Antibody variants against a Holliday junction resolvase

The target is a Holliday junction resolvase from Micrococcales: MANRPKDIGTRAETAVVRAARTRGFPGADRLTLTGAHDRGDIGLAPGVIVEVKGGAAAKDASDGMIASWLAETERERLHAGAAVAFLVTQRAGVGPANANRWWAWWRLGSLPDLAVAPLHDQLVIRMQLADALQLLRGAGYGDPLDAGEASGSPNVPGGVRVQEVA

The starting antibody Fv has a heavy chain (HC) and a light chain (LC), each numbered sequentially: VH: QVQLVQSGAEVKKPGASVKVSCKASGYTFTDLQINWMRQAPGQGLEWMGWILQHRSETTYADKFQGRVTFTLDTSISTAYMELSRLRSDDTAVYYCARAPDDDNADAFAYWGQGTLVTVSS VL: DVVMTQSPLSLPVTLGQPASISCRSSQSDPLPDYDNFLHWYLQKPGQSPQLLIYLASNRASGVPDRFSGSGSGTDFTLKISRVEAEDVGVYYCMQAMHFPPTFGQGTKLEIK

All structures and outcomes here are computed predictions, not laboratory measurements.

Does LC P30Y give the target a stronger partner than the starting design, our first baseline? No, it is predicted to give a far weaker one. This CDR-L1 proline rests against target T22, and its backbone hydrogen-bonds to target R21. The tyrosine variant cannot be placed reliably on the target, so we can only infer that the loop needs proline's compact, rigid ring.

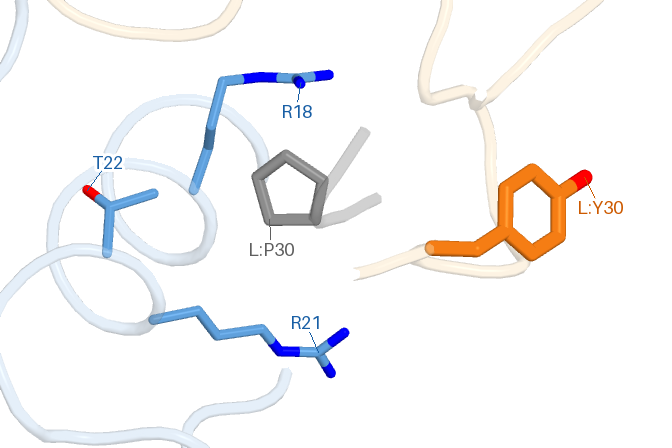
LC P30Y overlaid on the baseline pose near target R18, R21 and T22, with the old side chain gray, the new one orange and target residues blue. Here and below, any dashes link polar atoms that lie close in one sampled model; some don't hold up in repeat predictions, and the text doesn't count them.

Would LC F37N help or hurt the interaction? It hurts the modelled interaction badly. The CDR-L1 phenylalanine lies against target R18, P96 and A97. No dependable binding arrangement emerges with asparagine, which is probably too small and polar to cover that surface.

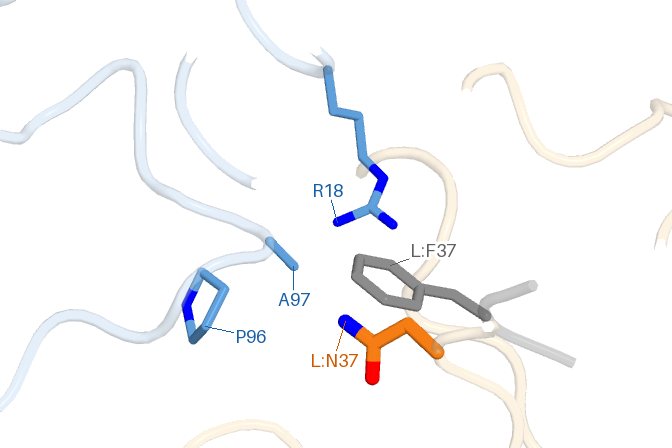
LC F37N beside target R18, P96 and A97.

Is HC R55G/E57Y a stronger binder than the baseline, or a weaker one? A far weaker one, by prediction. In CDR-H2, HC R55 sits near the like charges of target R91 and R126, while HC E57 forms salt bridges with target R91 and R101. Losing those bridges may outweigh any relief from repulsion, but the variant's placement is uncertain and the two effects cannot be separated.

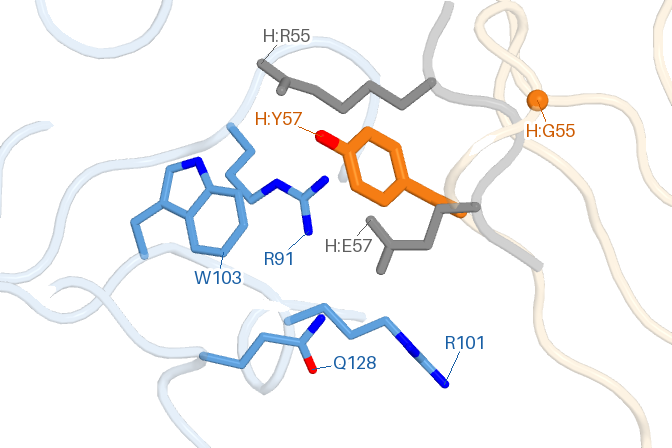
HC R55G/E57Y overlaid on the baseline pose near target R91, R101, W103 and Q128.

Does HC D106A reduce affinity for the target? Yes, predicted affinity falls sharply. This CDR-H3 aspartate only grazes target A97, and the variant yields no trustworthy complex, so the contacts do not explain the loss.

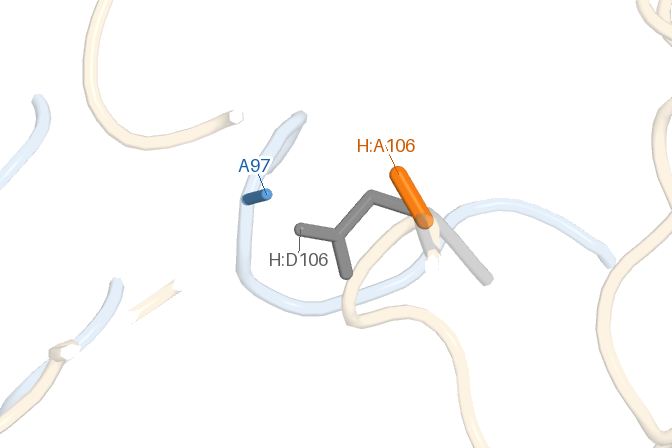
HC D106A overlaid on the baseline pose near target A97.

Does HC R55D make a stronger partner than the baseline? Yes, it is predicted to. An arginine close to target R91 and R126 becomes an aspartate that forms a salt bridge with R91. Turning repulsion into attraction seems to more than repay the packing lost between HC L52 and target G93, and between HC T59 and target R101. HC R55D joins the baseline.

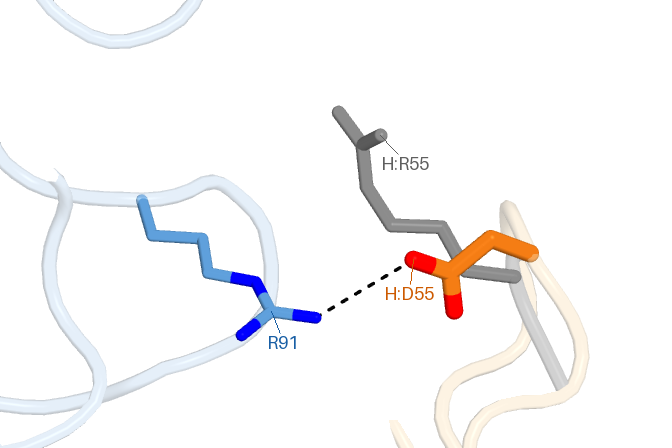
HC R55D beside target R91.

Would HC A105S help or hurt binding? It hurts predicted binding severely. The CDR-H3 alanine brushes target G93, V94 and G95. An added hydroxyl might be hard to accommodate so near that loop, though without a reliable structure this remains a guess.

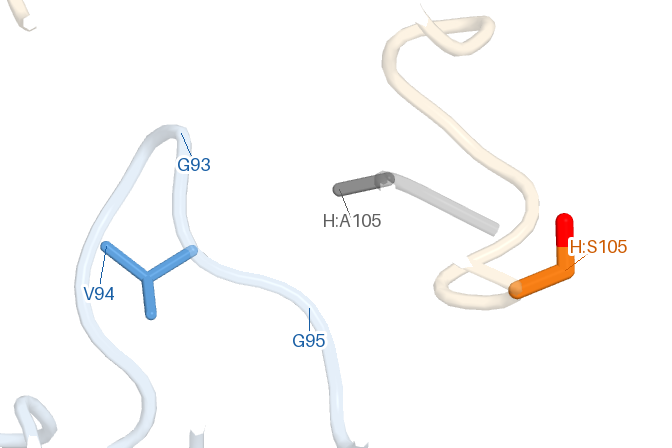
HC A105S overlaid on the baseline pose near target G93, V94 and G95.

Which better describes HC D106T, a stronger binder or a weaker one? A much weaker one in the prediction, with no settled position on the target. In this baseline the aspartate sits against target A97. Threonine fares poorly just as alanine does, suggesting that polarity alone cannot replace aspartate's charge or shape.

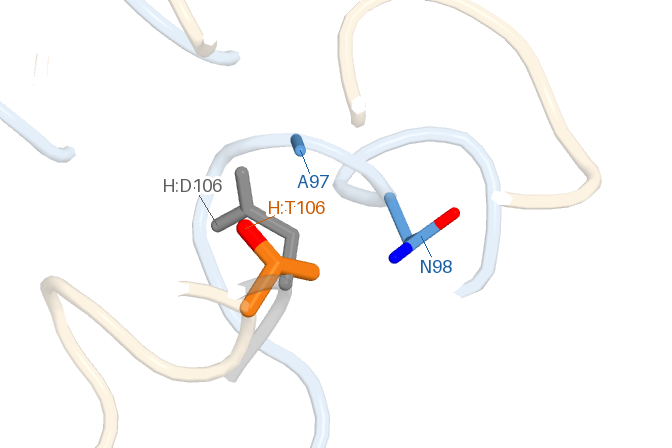
HC D106T beside target A97 and N98.

Does HC L52A/LC P30E lower affinity? Yes, computed affinity drops steeply. HC L52 contacts target V94, and LC P30 now lies against target R18 and T22. Shortening the leucine could remove hydrophobic packing, and replacing the proline could loosen CDR-L1. This round gives no dependable complex, and neither mutation can be blamed alone.

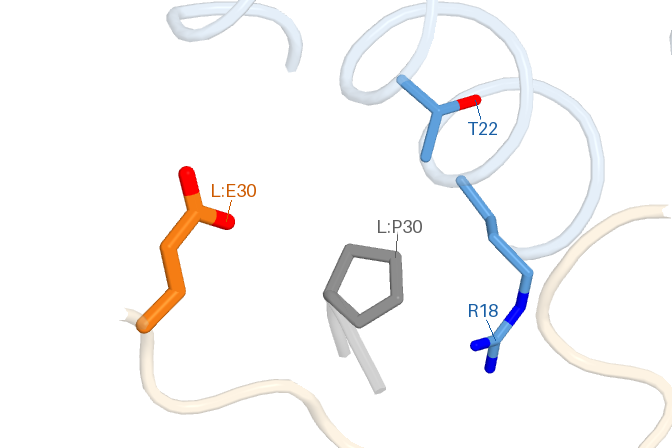
LC P30E overlaid on the baseline pose near target R18 and T22.

Does HC D31N/S56G offer the target a stronger partner? Yes, a far stronger one is predicted. In CDR-H1, HC D31 touches target A92 and shares a backbone hydrogen bond with target G93, but it also sits near the negative charge of target D60. Neutral asparagine only skims A92 and G93. HC position 56 makes no lasting contact before or after.

Elsewhere, HC L52 regains its contact with target G93, and HC D106 gains a hydrogen bond to target N98. Reduced repulsion, extra backbone freedom from glycine, or both could be responsible. The two mutations enter the baseline together.

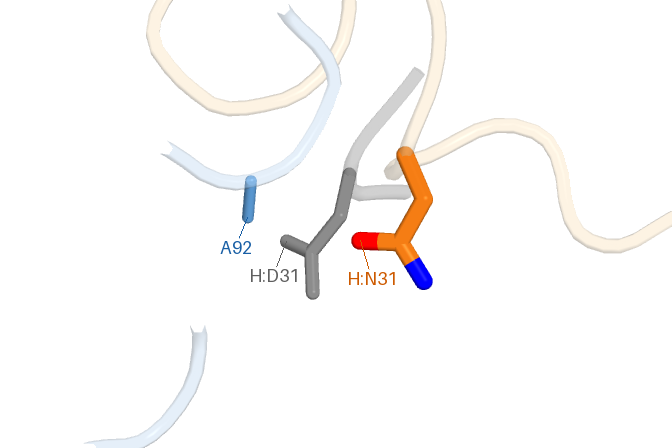
HC D31N beside target A92.

Would HC D106L help the interaction or hurt it? It hurts greatly, according to the model. Leucine settles against target A97 but gives up the hydrogen bond to target N98, and HC E57 loses its hydrogen bond to target Q128. Hydrophobic packing appears to be a poor substitute for this aspartate.

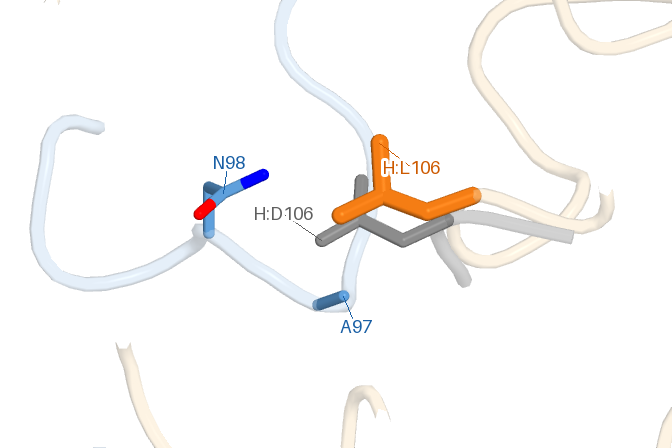
HC D106L beside target A97 and N98.

Is LC Y54F a stronger binder or a weaker one? Neither, as it is expected to bind about equally well. In this comparison, neither ring at this framework position holds a consistent contact with the target, which may be why removing the hydroxyl matters little. The baseline keeps tyrosine.

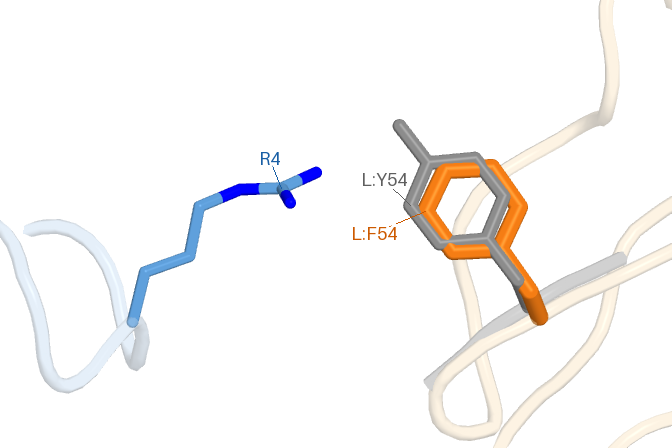
LC Y54F beside target R4.

Does LC F37S reduce affinity? Yes, modelled affinity falls a long way, and the variant has no convincing placement. Serine, like asparagine earlier, lacks the broad aromatic face that meets target R18, P96 and A97. Both results point to a need for that packing.

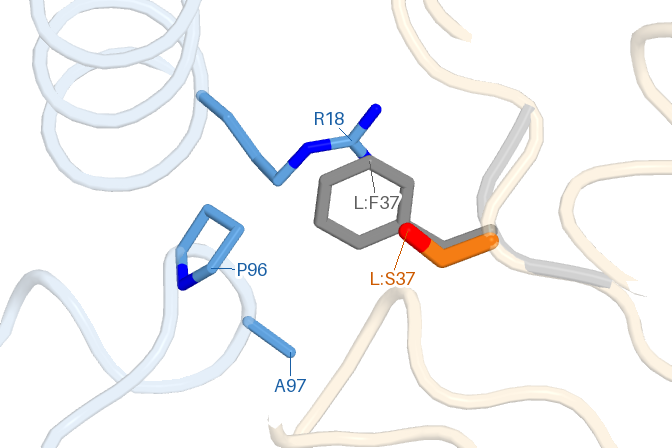
LC F37S overlaid on the baseline pose near target R18, P96 and A97.

Does LC F99Q make a stronger partner for the target? Yes, predicted binding improves. The CDR-L3 phenylalanine has no persistent target contact, whereas glutamine hydrogen-bonds to target R23, N98 and N100 and to the backbone of target A97. An amide can both donate and accept hydrogen bonds, which likely suits this polar patch. LC F99Q is carried forward.

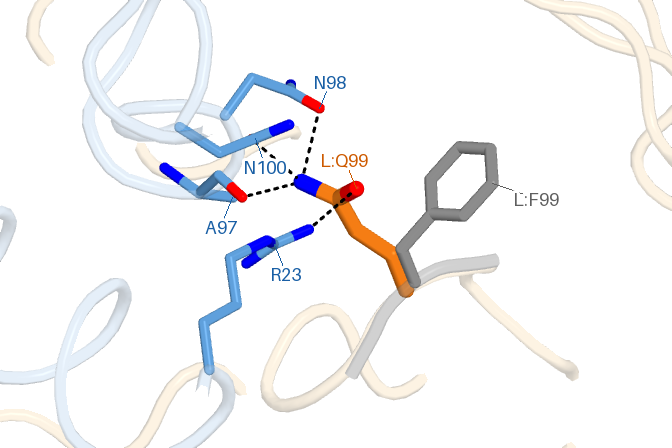
LC F99Q beside target R23, A97, N98 and N100.

Would HC E57L/D106Y help or hurt? It hurts predicted binding substantially. HC L57 still lies against target R91 and R101, but the salt bridges and the hydrogen bond to target Q128 are gone. HC Y106 keeps a hydrogen bond to target N98 and packs against it and A97. Backbone hydrogen bonds appear elsewhere, while HC L52 loses target V94 and LC Q99 loses target R23 and N100. Removing two acids from a binder facing so many arginines is a plausible cause, though neither mutation is isolated here.

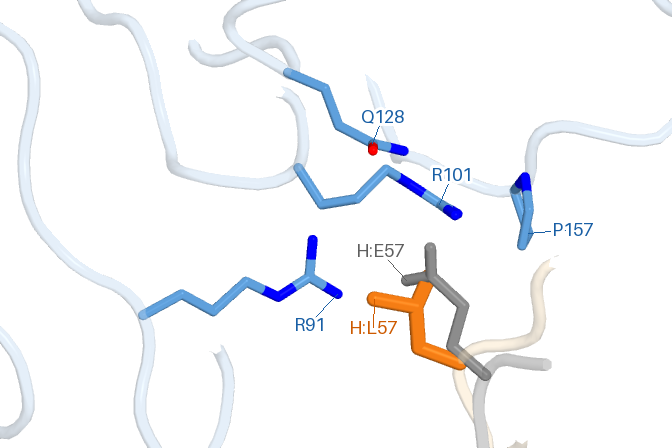
HC E57L beside target R91, R101, Q128 and P157.

The best design overall combines HC D31N/R55D/S56G with LC F99Q and is predicted to bind far better than the start, with a confidently modelled interface.

Its sequence is: VH: QVQLVQSGAEVKKPGASVKVSCKASGYTFTNLQINWMRQAPGQGLEWMGWILQHDGETTYADKFQGRVTFTLDTSISTAYMELSRLRSDDTAVYYCARAPDDDNADAFAYWGQGTLVTVSS VL: DVVMTQSPLSLPVTLGQPASISCRSSQSDPLPDYDNFLHWYLQKPGQSPQLLIYLASNRASGVPDRFSGSGSGTDFTLKISRVEAEDVGVYYCMQAMHQPPTFGQGTKLEIK

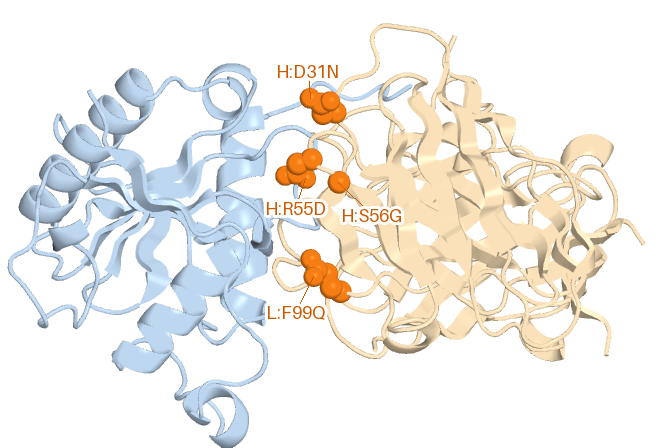
The whole final complex, with the target pale blue, the binder pale orange and the side chains changed from the start as orange spheres.

The predictions favor a binder that meets this target's positive charges with well-placed acids. HC D55 and E57 pair with target R91, and HC E57 also reaches target R101. HC D102 and D103 pair with target K59, while LC D29 and D35 meet target R18 and R4, although these four acids are never varied. Charge has to match locally, and near target D60 the preferred design has a neutral HC N31, tested only together with HC G56.

Around target N98, the predictions favor aspartate at HC 106 and glutamine at LC 99. For packing, they favor an aromatic ring at LC 37 and proline at LC 30, with HC L52 resting on target G93 and V94. They argue against a positive charge at HC 55, small polar residues at LC 37, serine at HC 105, and trading away the acid at HC 106 or, on the evidence of paired mutations, at HC 57.